Side-chain substitutions in a nanobody against an Enterobacterales cupin

A tryptophan near the start of the chain was the most distinctive residue of the site considered here, on a cupin domain-containing protein from Enterobacterales. Around it, strands, loops and a stretch of helix offered a mixture of charged and nonpolar side chains. The binder was a nanobody of 125 residues. All complexes were computer models, and every outcome was a prediction drawn from them rather than a measurement.

Target sequence: MWQDPETGYLRRHVSPGEMPVDLVSVELPANTAVPMPAISYVSRRQLIWVIEGTLTFEAGTSTYEMAAGDCLELGDPADCVFRNKTTQGCRYAVIVLRPA

Starting nanobody: DVQLVESGGGLVQPGGSLRLSCAASGRINDNYSTGWFRQAPGKAREFVVAITYEGYTYDAVSLEGRFTISRDNAKNTVYLQINSLRPEDTAVYYCASVDWLLYPDSRHPSGYEYWGQGTLVTVSS

This is the structural model for those sequences.
């Protein structure tokens, strides 16, 4: 588990190690934005699945407003921002595919 | 536990080059990324360059590409090549590692799990 001490942004690896998929739980606090560089997403296919709250995902010039239940596959690597514009917490999962 | 040991620091002249090493030992998995950071006297620890577990690299834009990271998996060692050294590069240089699944950004020191003790680089004025 890792938490950013400045923002409270938290990541937790929740999947067992036997499967070729890693599941990461993310807690994004109210009124918080976390930038991520393109290089962070170049190596593995990933999905974002919003469990609770609302996530604004900004990638390149595109913006995706995601509500609970929404799922998005990350496209080509781009500098991006995970943003919670609301006054309530946002929880989402990141599903990471391991190479064969 | 992972242990990281930096080496290769020393006194160099402006315009010179230096290669630092970060030897890793202990339990290392296939998901870790390695970064180099530096801390000048009285300054915050700043990001220099990182290499992901799959070998992709990136650096701080302000350093103008003078810092290059490489990895030798057979030796569990990561290198920092510093070129065109300037007096402002004087700092203690640290290597650090983290499981990429927990911290994919790799640019902020607070995300790193394991740290070396540092190696001093002094560039004479």
């Amino acid at each position: 588990m890792w938490q950013d001490p400045e923002t409270g942004y938290l990541r937790r690896h929740v999947s067992p190690g036997e499967m070729p998929v890693d599941l990461v739980s993310v807690e994004l606090p109210a009124n918080t934005a976390v930038p991520m560089p393109a290089i962070s997403y170049v190596s593995r296919r990933q999905l974002i699945w919003v469990i609770e709250g609302t996530l604004t995902f900004e990638a390149g010039t595109s913006t995706y407003e995601m509500a609970a239940g929404d799922c998005l596959e990350l496209g080509d690597p781009a500098d991006c921002v995970f943003r919670n514009k609301t006054t309530q917490g946002c929880r989402y999962a990141v599903i990471v595919l391991r190479p064969a | 536990d992972v242990q990281l040991v930096e080496s290769g620091g020393g006194l160099v002249q402006p315009g010179g080059s230096l290669r630092l090493s970060c030897a890793a030992s202990g339990r290392i998995n296939d998901n870790y990324s390695t970064g180099w950071f530096r801390q000048a006297p009285g300054k915050a620890r700043e990001f220099v360059v990182a290499i992901t577990y799959e070998g992709y690299t990136y650096d701080a834009v302000s350093l103008e590409g003078r810092f290059t990271i490489s990895r030798d998996n057979a030796k569990n060692t990561v290198y920092l090549q510093i070129n065109s050294l300037r007096p402002e590069d004087t700092a203690v240089y640290y290597c650090a590692s983290v499981d990429w699944l927990l911290y994919p950004d790799s640019r902020h020191p607070s995300g790193y799990e394991y740290w070396g003790q540092g190696t001093l680089v002094t560039v004479s004025s």

Residues are numbered sequentially along each chain, without an antibody numbering scheme. Each round made one substitution in the current lead and compared the variant with that lead. At the outset this was the starting nanobody, which had no reliably modelled position on the target.

Round 1 introduced L101S in CDR3, and the variant underperformed in silico. A branched nonpolar side chain had given way to a small polar one, but neither design docked convincingly, so no contact could explain the difference.

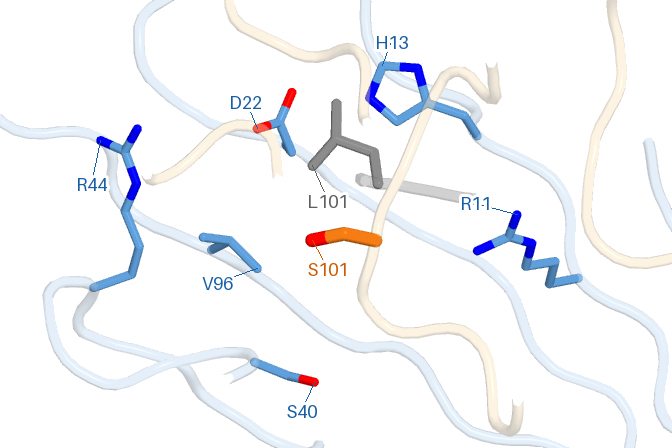
L101S near target Arg11, His13, Asp22 and Val96, with the old side chain in gray, the new one in orange and target residues in blue. Here and below, any dashes link polar atoms that lie close in one sampled model; the discussion ignores those that don't recur across predictions.

R107V, also in CDR3, came out behind in the prediction in round 2. It removed a long, positively charged side chain. The placement of the nanobody was again uncertain before and after, leaving the cause unknown and the starting design in the lead.

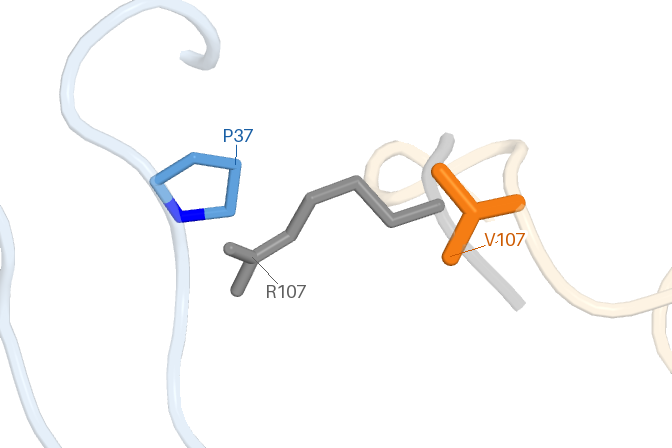
R107V with target Pro37.

In round 3, Y58M in CDR2 outperformed the starting design in silico. The nanobody now took up a defined pose, with its Met58 resting against target Pro37 and Ile39. A flexible, nonpolar methionine plausibly fitted this hydrophobic patch better than a rigid tyrosine ring. The variant became the current lead.

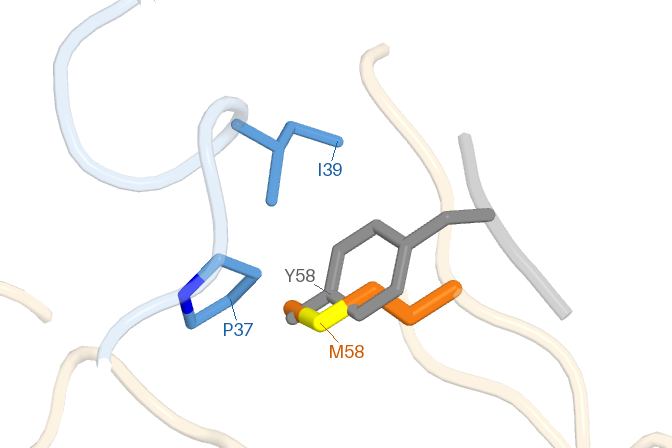
Y58M beside target Pro37 and Ile39.

Round 4 tried L101T, which was inferior by the score. In the lead, binder Leu101 packed against target His13, Asp22, Val24 and Val96, while its backbone hydrogen-bonded to Arg11. With threonine, the pose became unreliable. Like serine, threonine is shorter and more polar than leucine, and probably could not cover the target's valines as well.

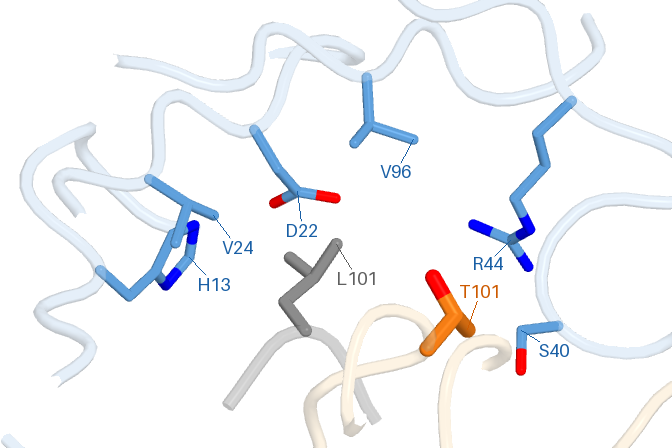
L101T among target His13, Asp22, Val24 and Val96.

With P104D in round 5, the modelled interface deteriorated sharply. Pro104, in the binder's CDR3, had nestled against target Arg11, Met36 and Ser40, whereas the variant had no dependable pose. An aspartate might have been expected to pair with the arginine, but losing proline's nonpolar ring and its restraint on the backbone apparently mattered more.

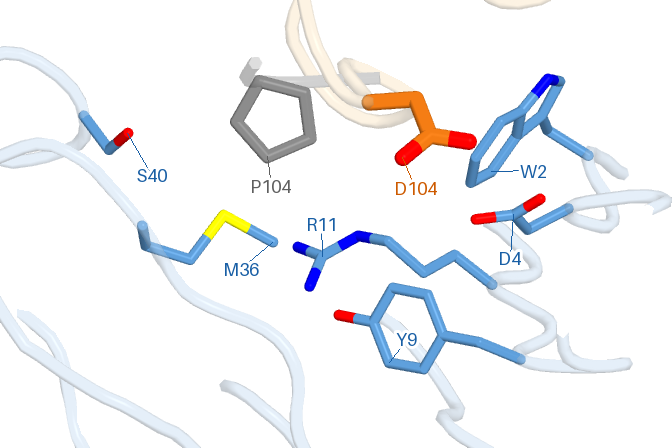
P104D, laid onto the earlier design's pose, near target Arg11, Met36 and Ser40.

Round 6 tested P104N, and it came out behind in the prediction. The proline's packing on target Arg11, Met36 and Ser40 again gave way to an uncertain placement. Asparagine is neutral and about the size of aspartate, so charge alone seemed unlikely to explain the trouble at this position.

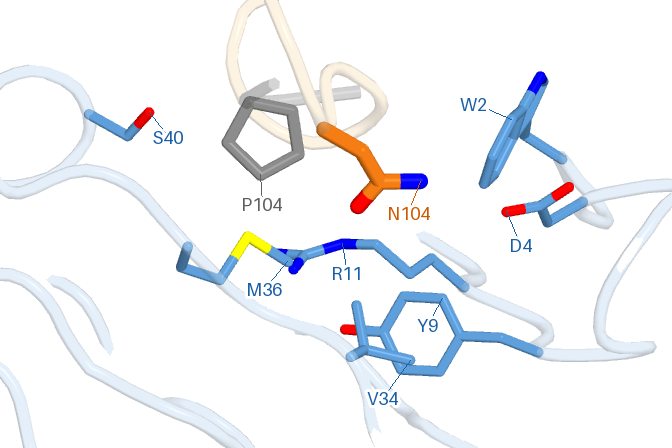
P104N with target Arg11, Met36 and Ser40.

N31K, in CDR1, underperformed in silico in round 7. Binder Asn31 had formed a hydrogen bond with target Arg44, and the lysine variant could not be placed with confidence. Lysine is longer, and its positively charged tip cannot accept a hydrogen bond from arginine, which may have made it a poor neighbor.

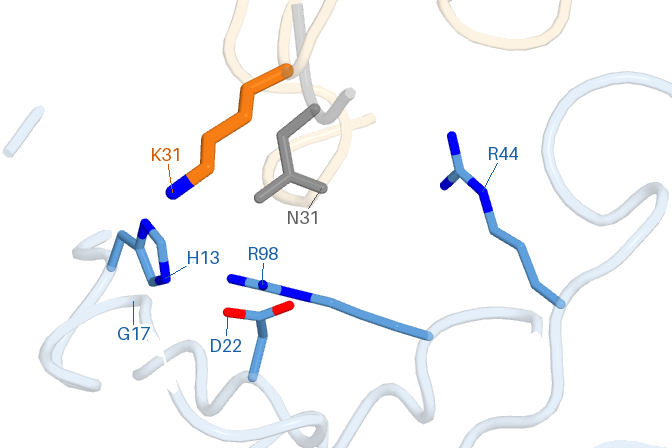
N31K near target Asp22, Arg44 and Arg98.

In round 8, L102R in CDR3 was inferior by the score. The binder's leucine had lain against target Arg12 and His13, and no clear pose survived its replacement. Leucine can pack along the carbon stem of an arginine without a charge penalty, whereas a second arginine may have been repelled.

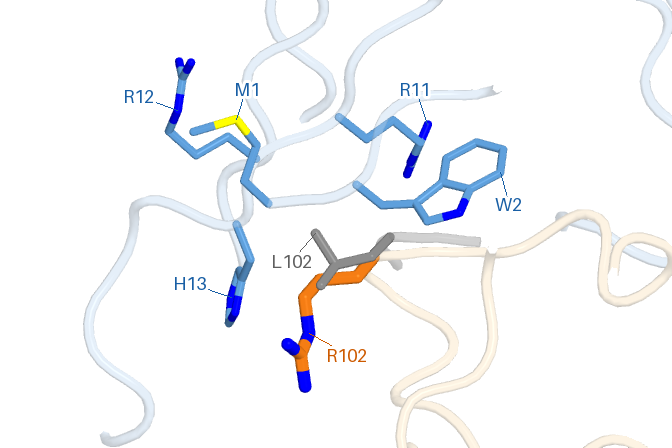
L102R alongside target Arg11, Arg12 and His13.

Round 9 brought W100F in CDR3, and the modelled interface improved. Binder Trp100 had leaned on target Arg44, while Phe100 packed against Ser40. The smaller ring kept the position aromatic and perhaps sat more easily beside the target's helix, although the shift in contacts did not by itself explain the gain. W100F joined Y58M in the current lead.

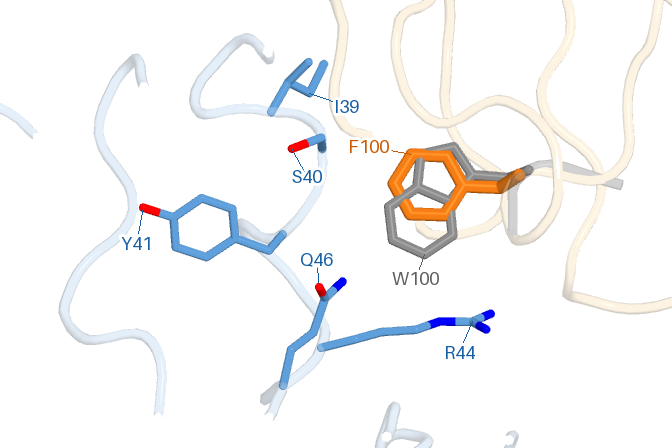
W100F with target Ile39, Ser40 and Arg44.

Y103N, the CDR3 substitution of round 10, came out behind in the prediction. Binder Tyr103 had packed against the target's tryptophan, Trp2, but the asparagine variant lacked a trustworthy pose. A small amide offers little of the broad, flat surface that one aromatic ring presents to another, a likely reason for the loss.

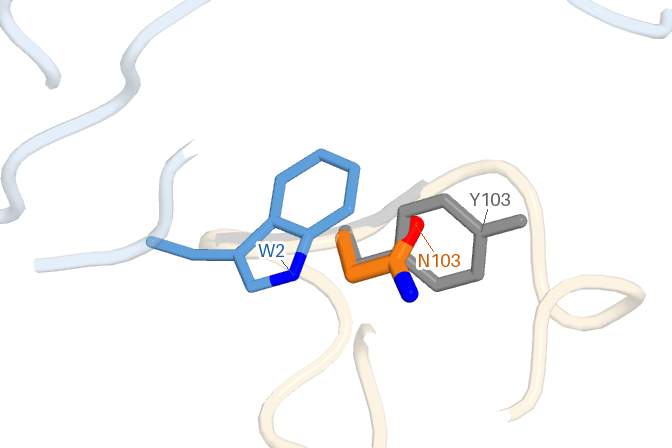
Y103N next to target Trp2.

Round 11 made the substitution D105E in CDR3, which underperformed badly in silico. Binder Asp105 had rested on target Pro37, and with glutamate the complex was no longer well defined. The charge was unchanged and the side chain only one carbon longer, suggesting a strict requirement for shape that the contact with proline did not fully explain.

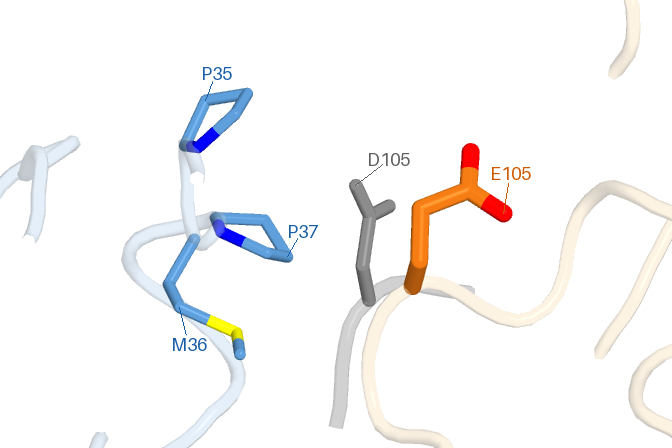
D105E near target Pro35, Met36 and Pro37.

N31Q followed in round 12 and was far inferior by the score. Binder Asn31 had hydrogen-bonded to target Arg44, whereas the glutamine variant found no settled position. Both residues carry an amide, so reach probably mattered here, as it may also have done with lysine.

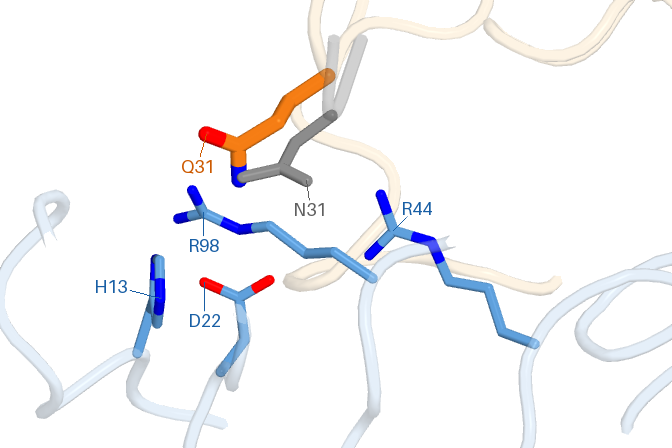
N31Q with target His13, Asp22, Arg44 and Arg98.

In round 13, S33L in CDR1 came out far ahead in the prediction. Binder Ser33 had made no consistent contact with the target, but Leu33 reached Ile39, pairing one branched hydrocarbon side chain with another.

The surrounding interface shifted too. Binder Asn31 gained a hydrogen bond to target Asp22, and Pro104 exchanged its packing on target Ser40 for a backbone hydrogen bond to it. Binder Asp105 moved from target Pro37 to Pro35, and Tyr56 lost touch with target Ile39. The leucine seemed to fill a gap and let the loops settle differently. S33L was carried forward with Y58M and W100F.

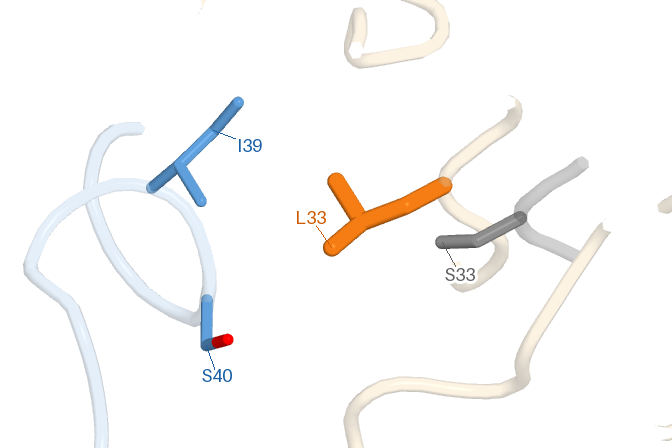
S33L beside target Ile39 and Ser40.

Round 14 introduced P104F, and the modelled interface deteriorated markedly. The binder's proline had packed on target Arg11 and Met36, with its backbone bonded to Ser40. Phenylalanine lay against Trp2, Tyr9 and Val34 instead. Elsewhere, binder Asn31 lost its bond to target Asp22, Tyr56 left target Ser43, and Leu102 left target Met1. New aromatic neighbors did not compensate, which suggested that proline's compact, constrained shape mattered beyond its being nonpolar.

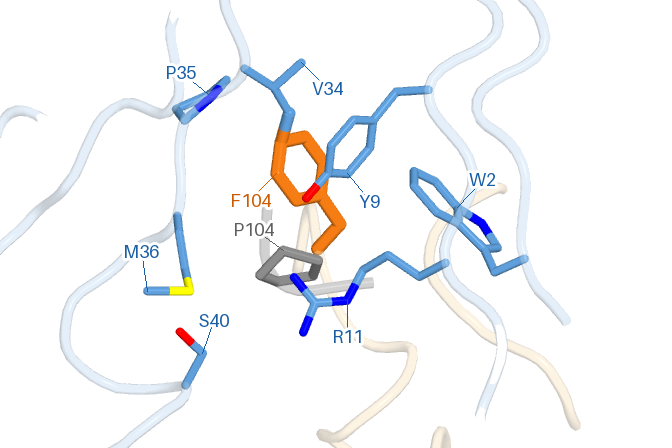
P104F among target Trp2, Tyr9, Arg11, Val34, Met36 and Ser40.

L101W, in round 15, was far inferior by the score. Binder Leu101 had sat against target Asp22, Val24 and Val96 while holding its backbone hydrogen bond to Arg11, and tryptophan left the pose in doubt. Taken with serine and threonine, this pointed to a hollow suited to a medium-sized nonpolar side chain and too small for an indole ring.

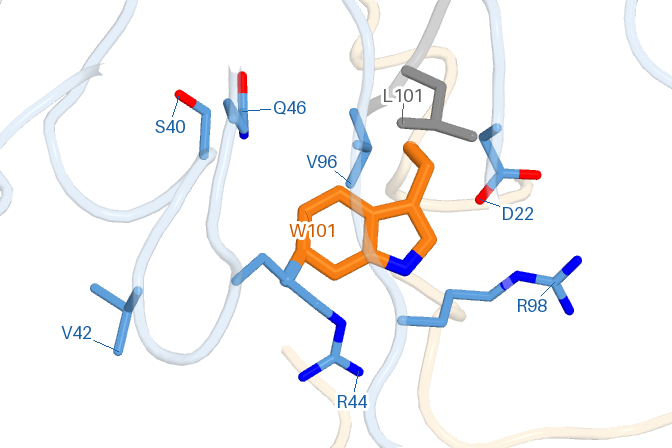
L101W near target Asp22, Arg44, Val96 and Arg98.

Round 16 applied N31Q to the lead that now carried Leu33, and the variant fell far behind in the prediction. Binder Asn31 had hydrogen-bonded to both target Asp22 and Arg44. Gln31 only grazed these residues, along with His13 and Arg98. Binder Glu54 also lost its packing on target Ser43, as did Phe100 on Ser40. An amide can donate a hydrogen bond to aspartate and accept one from arginine, but here that apparently worked only at asparagine's length.

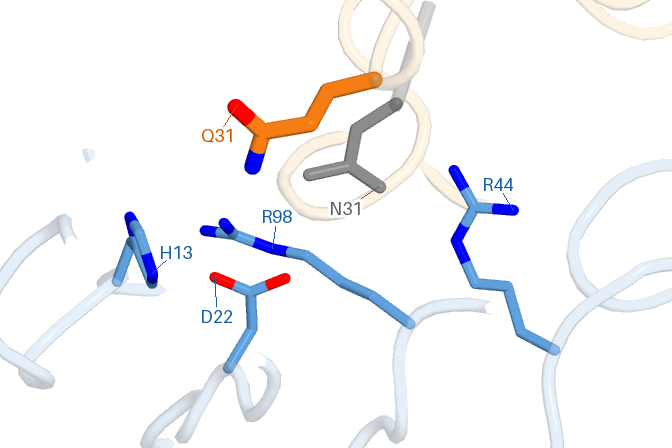
N31Q amid target His13, Asp22, Arg44 and Arg98.

P104D was revisited in round 17 and underperformed by a wide margin in silico. In the current lead, binder Pro104 packed on target Arg11 and Met36 and made the backbone bond to Ser40. The aspartate variant again had no credible pose, so the intervening substitutions had not relieved the apparent need for proline.

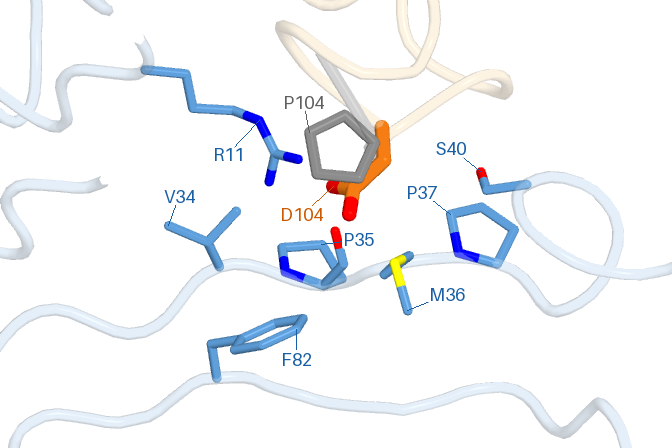
P104D with target Arg11, Met36 and Ser40.

With D105I in round 18, the modelled interface deteriorated greatly. Binder Asp105 had packed on target Pro35, and their backbones had shared a hydrogen bond. Ile105 lay against Pro37, Ile39 and Ser40 instead. Binder Glu54, Tyr56 and Pro104 picked up contacts with target Pro99, Ile39 and Trp2, respectively. However, binder Leu33 lost target Ile39, Phe100 lost target Ser40, and Asn31 lost its bond to target Asp22. Isoleucine seemed to compete with Leu33 for the same patch and, like glutamate, may have disturbed a loop shape that aspartate supported.

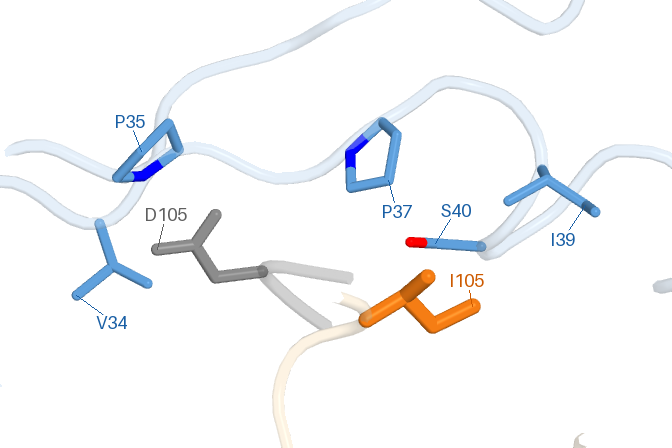
D105I near target Pro35, Pro37, Ile39 and Ser40.

The best design overall was the lead from round 13, carrying S33L, W100F and Y58M. It far outperformed the starting nanobody in silico and had a confidently modelled interface.

Final nanobody: DVQLVESGGGLVQPGGSLRLSCAASGRINDNYLTGWFRQAPGKAREFVVAITYEGYTMDAVSLEGRFTISRDNAKNTVYLQINSLRPEDTAVYYCASVDFLLYPDSRHPSGYEYWGQGTLVTVSS

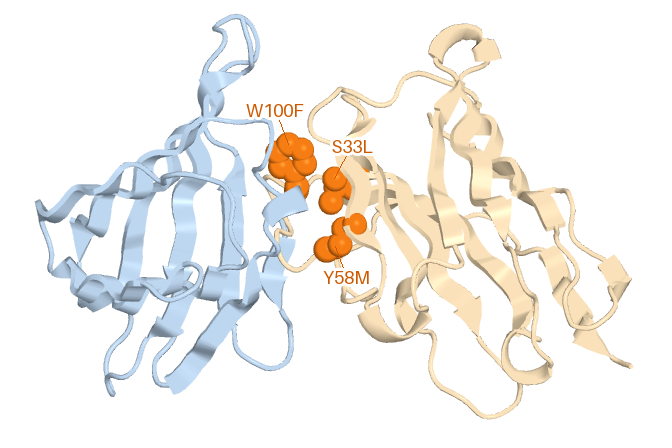
The whole final complex, with the target in pale blue, the binder in pale orange and the side chains that differ from the start as orange spheres.

For this target, the predictions favored nonpolar cover over Pro37 and Ile39. Binder Met58 touched both, while Leu33 and Thr52 lay against Ile39. In CDR3 they favored phenylalanine at 100 against target Ser40 and Arg44, leucine at 101 against Val24 and Val96, leucine at 102 along Arg12 and His13, and tyrosine at 103 on Trp2. Proline at 104 and aspartate at 105 were preferred to every replacement tried, and held backbone hydrogen bonds to target Ser40 and Pro35, respectively.

Among polar contacts, the predictions favored a short amide at binder position 31, bridging target Asp22 and Arg44. The final model also had salt bridges from binder Asp30 and Glu54 to target Arg44, and from binder Arg107 to target Asp79. Binder Tyr56 packed on target Val42 and Ser43, and Ser106 hydrogen-bonded to target Ser40. Of these supporting residues, only Arg107 had been varied, and only before there was a defined pose.

The predictions argued against longer side chains at binder position 31, small polar or very bulky ones at 101, positive charge at 102, and loss of the ring at 103. They also discouraged altering 104 or 105, even conservatively or in exchange for new hydrophobic contacts. What they favored most was filling unused space beside target Ile39 while preserving the existing hydrogen bonds and close packing of CDR1 and CDR3.